# Editing a nanobody against UPF0235 protein DCR71_04990

The target is UPF0235 protein DCR71_04990 from Dehalococcoidia.

Target sequence: MPLDLQNTDESHAKIAVQITPSASKNEVIGMQNDVLRIKISAPPVKGKANKELIDYLSHLLGISKDRLDIIKGHTSKNKLISIEGLSKISVLEKILSDTTR

Starting nanobody, numbered sequentially along its chain: QVQLQESGGGLVQAGGSLRLSCAASGTTDRIPLSGWYRQAPGKEREFVATINRKGLTLYADSVKGRFTISRDNAKNTVYLQMNSLKPEDTAVYYCAVRVRISDSPGDLRDYWGQGTQVTVSS

Predicted starting complex, target first:
């Protein structure tokens, strides 16, 4: 399979992320030990950082927010995100494509 | 719009090294992602490595620690340094780039090279 040209969306990708909340902007800053490091422009209170993370990933991936779910780490900087209908490699390639702006 | 020219393949003994190059020409100012893929006989093409414009890299587990992807923006060229080669690395290696064709989100197009053969003998 070349880049992410698959039209089969039934898989769920699980992506480990580490967020840095209260940043000046949303930004993917790297990947280390298979963990995607992301700055989030919302504070880590009352679910605001979680909402902003999901909004940001929805934008980067070009998919509806209801296909994204935080399945572990709701109150932690270290989170596991489920993405419906994409493979893990497809998700990571899409995220990396949008970080060149 | 984008033409890719691969080089650097060949025959090498196990434990050896090769460096693949992929020179891009044409409309190259909007390439957010470049990468290497490989296909062994009778197998599906598989991901090897990618690099984005900020230098962020991603590798297949089978090549981590042995292969390094890098980029020279002045030459519009992407490299794959392959060290500690194994017979199971034998494949046709393809360079690919993802090009942004408009400012619309998700308006991206993939271009592929013709492939270069890498053969690792035991």
């Amino acid at each position: 399979m070349p880049l992410d040209l698959q039209n089969t969306d039934e898989s769920h990708a699980k992506i480990a992320v580490q967020i840095t909340p209260s940043a000046s902007k949303n930004e993917v800053i790297g990947m280390q030990n298979d963990v995607l490091r992301i700055k989030i422009s919302a504070p880590p209170v009352k679910g605001k950082a979680n909402k902003e993370l999901i909004d940001y990933l929805s934008h980067l991936l070009g998919i509806s927010k209801d296909r994204l779910d935080i399945i572990k780490g709701h109150t932690s900087k270290n989170k596991l995100i489920s993405i419906e209908g994409l493979s893990k490699i497809s998700v990571l390639e899409k995220i990396l494509s949008d970080t060149t702006r | 719009q984008v033409q890719l020219q691969e080089s650097g393949g060949g025959l090498v003994q196990a434990g050896g090294s090769l460096r693949l190059s992929c020179a891009a020409s044409g409309t190259t100012d909007r390439i957010p992602l470049s990468g290497w893929y490989r296909q062994a006989p009778g197998k599906e093409r598989e991901f090897v490595a990618t690099i984005n414009r900020k230098g962020l890299t991603l590798y297949a587990d089978s090549v981590k620690g042995r292969f390094t992807i890098s980029r020279d923006n002045a030459k519009n060229t992407v490299y794959l340094q392959m060290n500690s080669l194994k017979p199971e690395d034998t494949a046709v290696y393809y360079c690919a780039v993802r090009v942004r064709i408009s400012d619309s989100p998700g308006d991206l197009r993939d271009y592929w090279g013709q492939g270069t053969q890498v053969t690792v003998s035991s």

Nothing here has been tested at the bench: all structures and effects on binding are a model's predictions.

## Leu56Asn

Would I regret ordering Leu56Asn?

Probably, since predicted binding gets worse. The edit replaces a hydrophobic side chain in the binder's CDR2 with a polar amide. Neither version settles into a reliable position on the target, so contacts cannot explain the drop. The starting sequence remains the working design.

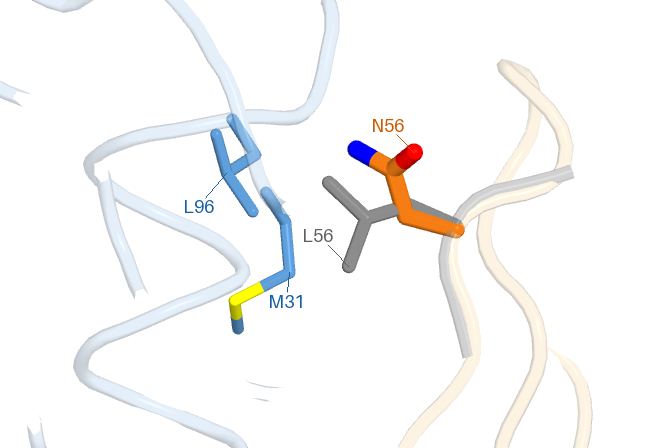
Leu56Asn near target Met31 and Leu96, with the old binder laid onto the new pose, the old side chain gray, the new one orange and target residues blue. Throughout, dashed lines are the polar contacts of just the one model drawn; a bond that most other predictions lack is treated as absent in the text.

## Pro32Thr

Should I worry that Pro32Thr might harm binding?

Yes, binding is predicted to worsen. Proline restricts the backbone, so threonine may loosen the binder's CDR1. With no dependable pose before or after, that is only a guess, and Pro32 stays.

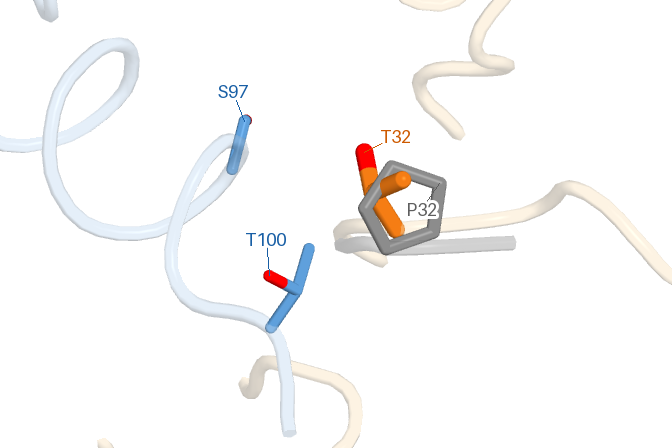
Pro32Thr with target Ser97 and Thr100.

## Leu33Asn

What does Leu33Asn do to affinity for the target?

It lowers the predicted affinity. This CDR1 edit gives up nonpolar surface that could be buried on binding, but the docking is again too uncertain to identify a lost contact. Leu33 is retained.

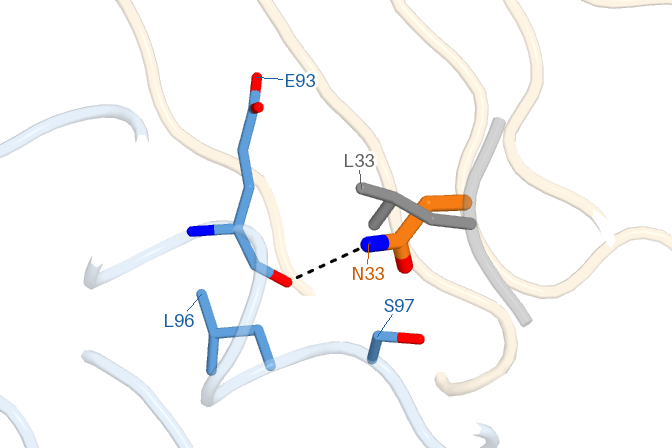
Leu33Asn with target Glu93, Leu96 and Ser97.

## Arg98Lys

Is binding stronger or weaker with Arg98Lys?

Much stronger, the model predicts. The binder now takes up a well-defined pose in which Lys98, in CDR3, rests against the target's helical Glu93 and forms a salt bridge with it. Arginine is also positive, so charge alone cannot explain the gain; lysine's slimmer tip may fit where the broad guanidinium group does not. This variant becomes the working design.

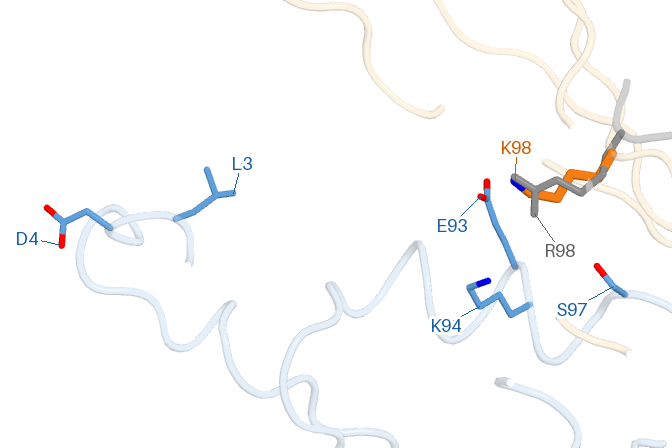
Arg98Lys with target residues including Glu93, Lys94 and Ser97.

## Leu56Ile

Does Leu56Ile give better affinity than the working design has?

Yes, the computed affinity improves. Both side chains lie against Gly30 in a target strand and Leu96 in a target helix, so the contacts do not account for the difference. Isoleucine is similarly hydrophobic but branches nearer the backbone, which may suit the space between them. Ile56 is carried forward.

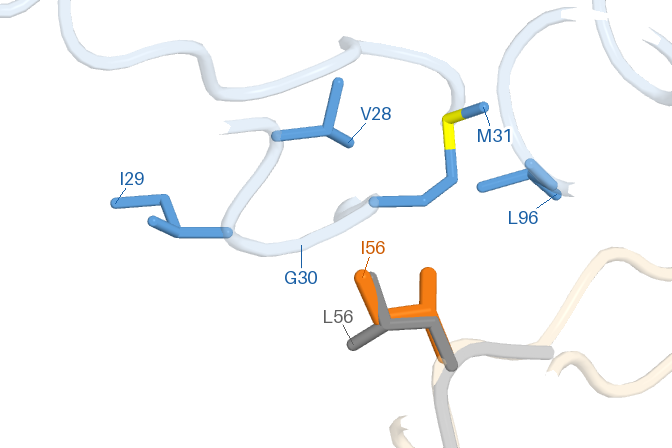
Leu56Ile with target Val28 through Met31 and Leu96.

## Asn52Leu

Is Asn52Leu an edit I would regret?

Very likely: predicted binding falls sharply. The binder's Asn52, in CDR2, sits against target Leu96 and hydrogen-bonds to its backbone. Leucine is similar in size but cannot make that bond, a plausible reason why the variant has no reliable pose. Asn52 stays.

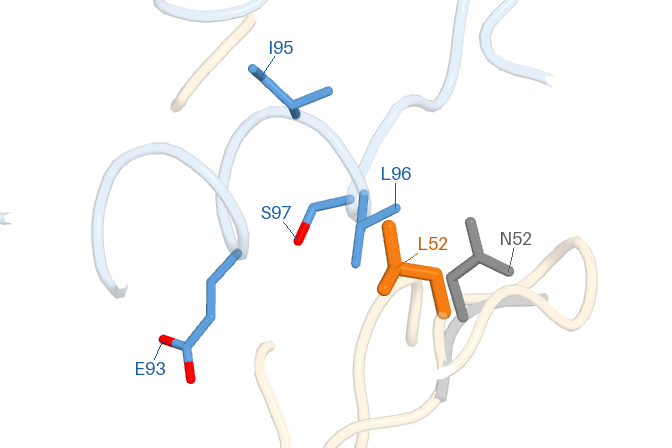
Asn52Leu laid onto the earlier design's pose, with target Glu93, Ile95, Leu96 and Ser97.

## Ile56Tyr

Is there reason to fear that Ile56Tyr will spoil binding?

Yes, binding is expected to be far worse. Isoleucine fits against target Gly30 and Leu96, whereas with tyrosine the model cannot place the binder with confidence. The long aromatic side chain is probably too bulky for this spot. The working design keeps Ile56.

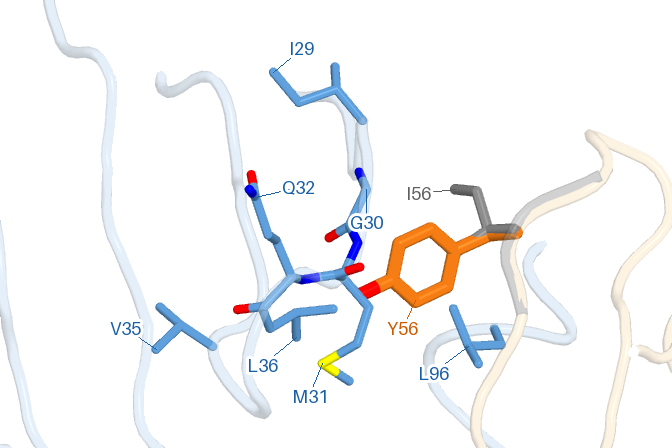
Ile56Tyr laid onto the earlier design's pose, with target residues including Ile29, Gly30, Met31 and Leu96.

## Lys98Tyr

How does Lys98Tyr affect affinity?

It greatly reduces the modelled affinity. Tyrosine cannot reproduce lysine's salt bridge to target Glu93, and the pose becomes uncertain. A rigid, neutral ring seems a poor substitute for a flexible, charged chain, so Lys98 remains.

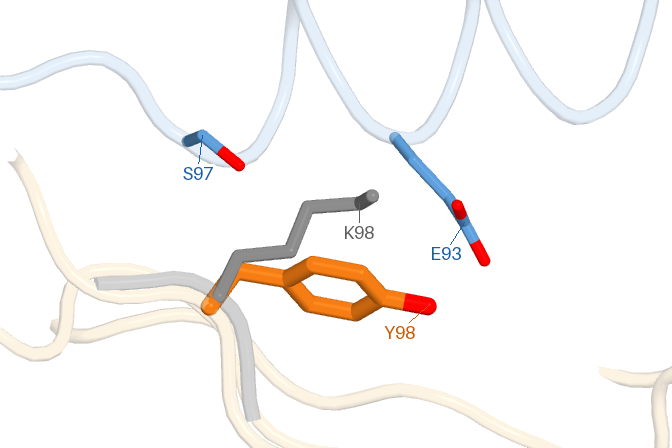
Lys98Tyr laid onto the earlier design's pose, with target Glu93 and Ser97.

## Lys98Trp

Which word fits the Lys98Trp variant's binding, stronger or weaker?

Weaker, and by a wide predicted margin. Tryptophan also removes the charge that pairs with target Glu93, while adding still more bulk, and no convincing pose emerges. Extra surface apparently cannot make up for lysine's fit and charge. The edit is dropped.

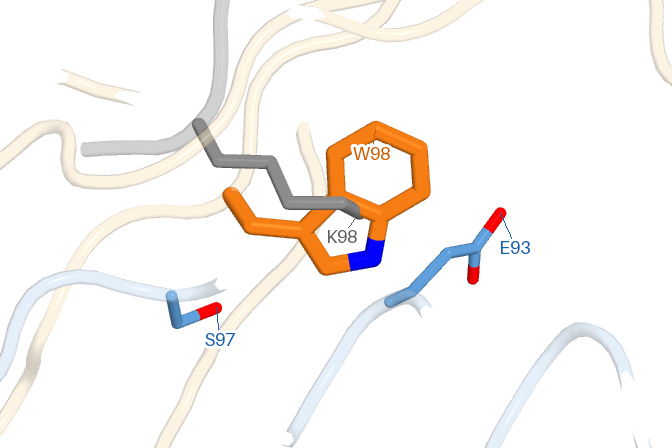
Lys98Trp with target Glu93 and Ser97.

## Ser104Asn + Gly106Ala

Does Ser104Asn + Gly106Ala beat the working design on affinity?

Yes, predicted affinity is better. In the binder's CDR3, Ser104 has no consistent partner, while Asn104 grazes target His59. Gly106 brushes target Leu60 and Lys94, while Ala106 lightly meets the end of a target helix, from His59 to Gly62.

Firmer contacts appear elsewhere: binder Asn52 and Arg53 now rest on target Thr99, and binder Leu108 on target Ser97. The loop may be seating the binder differently, though neither edit can be credited alone. Both join the working design.

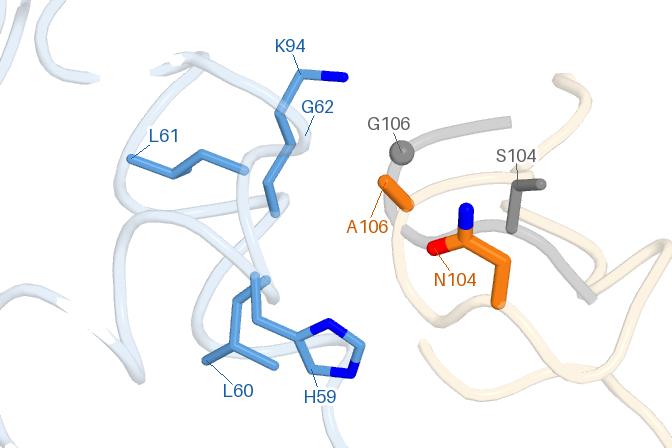
Ser104Asn + Gly106Ala with target His59 through Gly62 and Lys94.

## Lys98Gln

Would ordering Lys98Gln be a cause for regret?

Probably, as the model predicts much poorer binding. Lys98 lies against target Glu93 in the working design, and with glutamine the pose is no longer dependable. Glutamine is slender but shorter and neutral, so avoiding bulk seems insufficient. Together with the arginine and aromatic results, this suggests that both lysine's shape and its charge matter. Lys98 is kept.

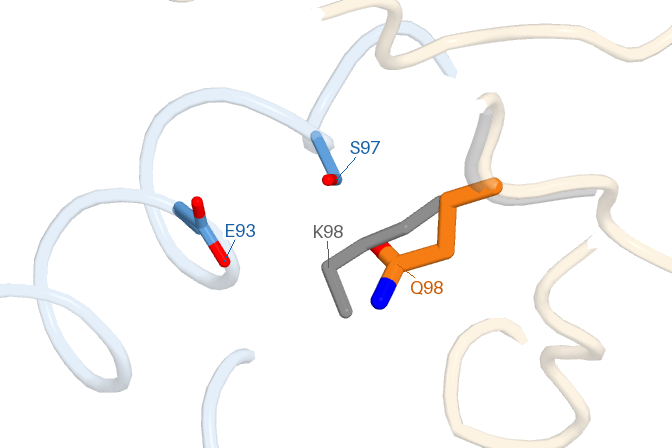
Lys98Gln laid onto the earlier design's pose, with target Glu93 and Ser97.

## Asn52Arg + Leu58Gly

Should I be concerned that Asn52Arg + Leu58Gly could wreck binding?

Yes, a large loss is predicted. In CDR2, Asn52 hydrogen-bonds to the backbone of target Leu96 and contacts Leu96 and Thr99, while binder Leu58 covers target Leu92 and Leu96. The variant has no trustworthy pose. Arginine may crowd the first site and glycine may leave the second bare, but their effects cannot be separated. Neither is adopted.

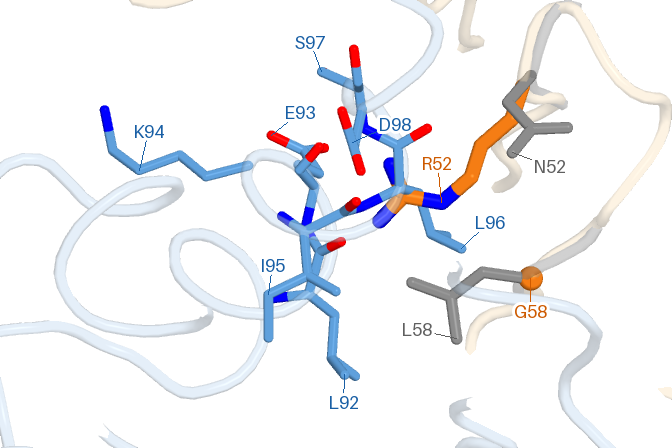
Asn52Arg + Leu58Gly laid onto the earlier design's pose, with target Leu92 through Asp98.

## Ile56His

What happens to affinity with Ile56His?

It drops steeply in the prediction. Ile56 by now contacts target Ile29, Gly30, Met31 and Leu96, and histidine keeps only Gly30. Binder Leu33 also loses target Leu96, and binder Asn52 loses target Thr99. An unfavorable approach between binder Asp61 and target Asp34 disappears, without rescuing the variant. A flat, polar ring seems ill matched to this hydrophobic patch, so Ile56 stays.

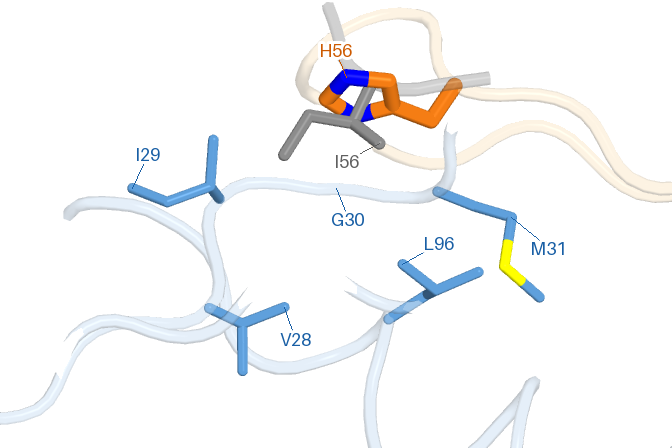
Ile56His with target Val28 through Met31 and Leu96.

## Pro105Ser

Stronger or weaker: how does the Pro105Ser variant bind?

Weaker, according to the model. The binder's Pro105, in CDR3, sits snugly on target His59 and Leu60, while serine only skims those two and Asp98. Target Thr99 gains a contact with binder Pro32 but loses one with binder Asn52. Proline probably supplies both a compact nonpolar surface and a stiffer loop, and it is retained.

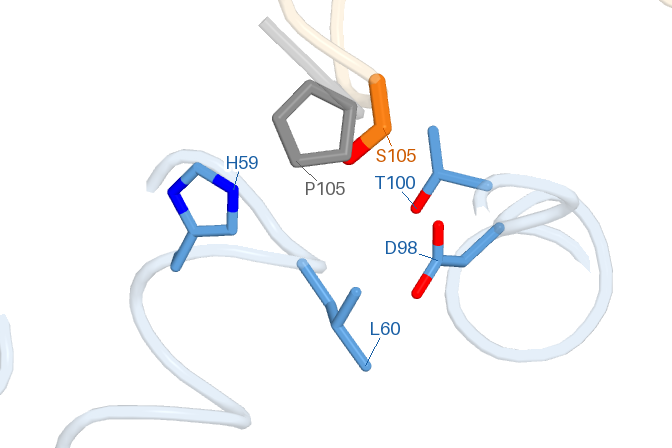
Pro105Ser with target His59, Leu60, Asp98 and Thr100.

## Pro105Trp

Does Pro105Trp offer better affinity than the working design?

No, the expected affinity is far poorer. Despite its size, tryptophan makes only glancing contact with target His59 through Gly62, in place of proline's close fit. Binder Asn52 and Arg53 lose target Thr99, and binder Leu108 loses target Ser97. Those are the contacts that arrived with Ser104Asn + Gly106Ala, which suggests that this loop's shape influences the wider interface. Pro105 stays.

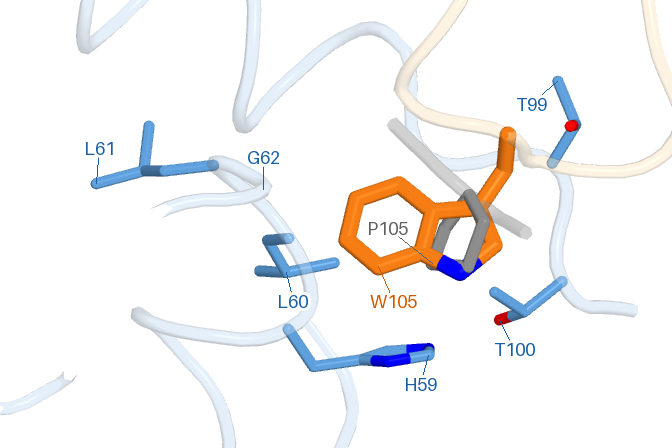
Pro105Trp with target His59 through Gly62, Thr99 and Thr100.

## Asn52Gly

Would I be sorry to have ordered Asn52Gly?

Most likely, because computed binding is much worse. Glycine gives up the hydrogen bond to target Leu96 and the packing on Leu96 and Thr99, with no lasting contact in return. Binder Thr50 loses target Glu93, and binder Ile56 loses target Ile29. Binder Leu33 gains target Ser97 and the two aspartates again move apart, but these shifts do not compensate. As with leucine, the missing amide is a likely cause, and Asn52 remains.

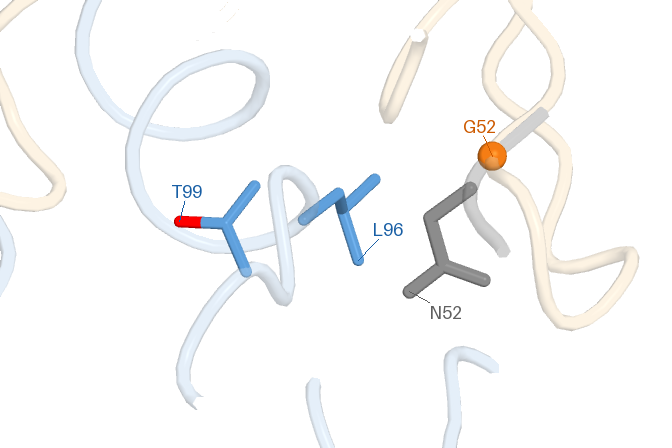
Asn52Gly with target Leu96 and Thr99.

## Thr50Val

Should I worry about Thr50Val damaging binding?

No, it is predicted to enhance binding. Thr50, in the binder's CDR2, rests against target Glu93, whereas valine only grazes Glu93 and Leu96. Binder Leu58 also loses its contact with target Leu96, so the contacts do not explain the gain. Swapping a hydroxyl for a methyl may make this position easier to bury. Val50 enters the working design.

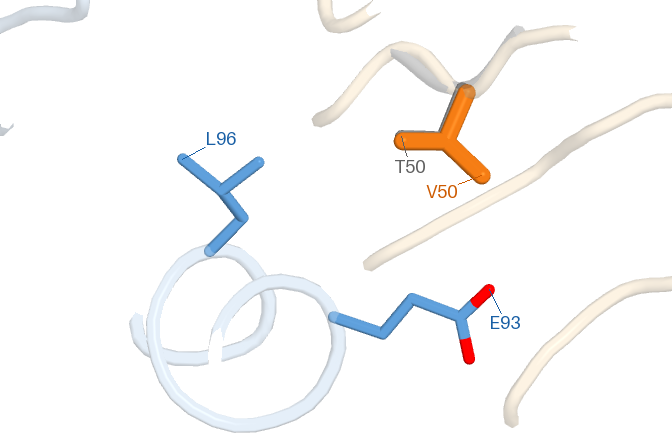
Thr50Val with target Glu93 and Leu96.

## Leu33Phe + Ala106Met

What effect does Leu33Phe + Ala106Met have on affinity?

It lowers predicted affinity substantially. Binder Leu33 lies against target Glu93 and Leu96, and binder Ala106 just reaches target His59 through Gly62. With both enlarged, the binder has no well-defined pose. Crowding is plausible at either site, but the pair does not reveal which is responsible. Both edits are discarded.

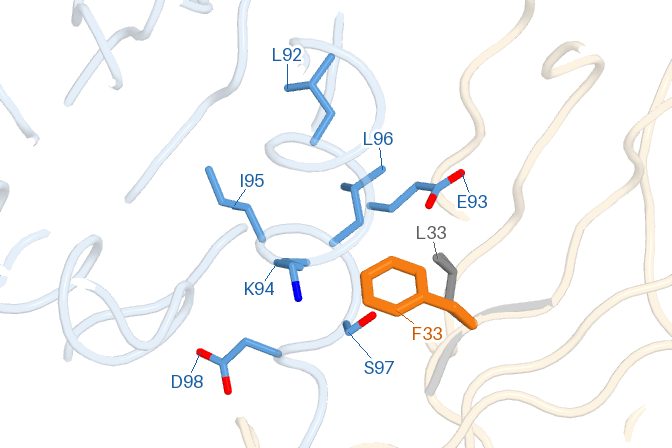
Leu33Phe + Ala106Met laid onto the earlier design's pose, with target Leu92 through Asp98 around the Leu33Phe site.

## What the predictions favor

The best design overall carries Thr50Val + Leu56Ile + Arg98Lys + Ser104Asn + Gly106Ala. It has a confidently modelled interface and is predicted to bind far better than the starting nanobody.

Final sequence: QVQLQESGGGLVQAGGSLRLSCAASGTTDRIPLSGWYRQAPGKEREFVAVINRKGITLYADSVKGRFTISRDNAKNTVYLQMNSLKPEDTAVYYCAVKVRISDNPADLRDYWGQGTQVTVSS

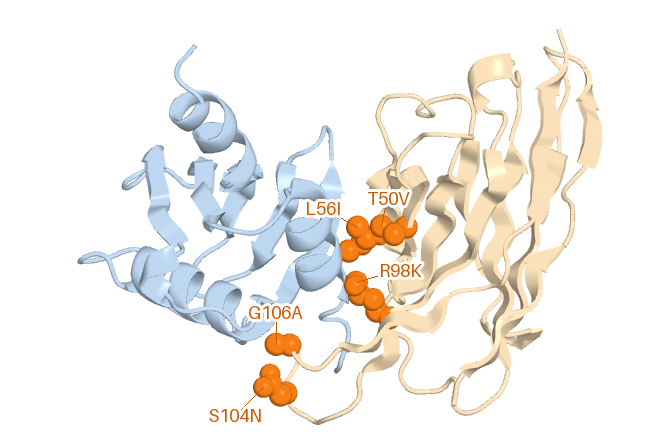
The final complex, with the target pale blue, the binder pale orange and side chains that differ from the start as orange spheres.

The modelled interface centers on the target helix bearing Glu93 and Leu96. The predictions favor lysine at binder position 98 for a salt bridge to Glu93, and asparagine at 52 for a hydrogen bond to the Leu96 backbone. At 56 they favor a branched hydrophobic side chain, with isoleucine best among those tried, spanning target Leu96 and the Ile29 to Met31 strand. Binder Leu33 and Leu58 add packing along the helix, and valine is preferred to threonine at 50. In CDR3, proline at 105 suits target His59 and Leu60, flanked by Asn104 and Ala106, which are supported only as a pair.

Other modelled contacts are untested by edits. Binder Tyr37 and Arg100 hydrogen-bond to target Glu93 and the Ser97 backbone respectively, and binder Phe47 rests on target Ile89. Binder Lys54 and Lys64 form salt bridges with target Glu27 and Asp34, although binder Asp61 remains close to the like charge of Asp34.

The predictions argue against aromatic rings at binder positions 56, 98 and 105, against arginine or a neutral side chain at 98, and against giving up the amide at 52. Overall, they favor closely fitting side chains of modest size, with charge and hydrogen bonding placed where the target offers a partner.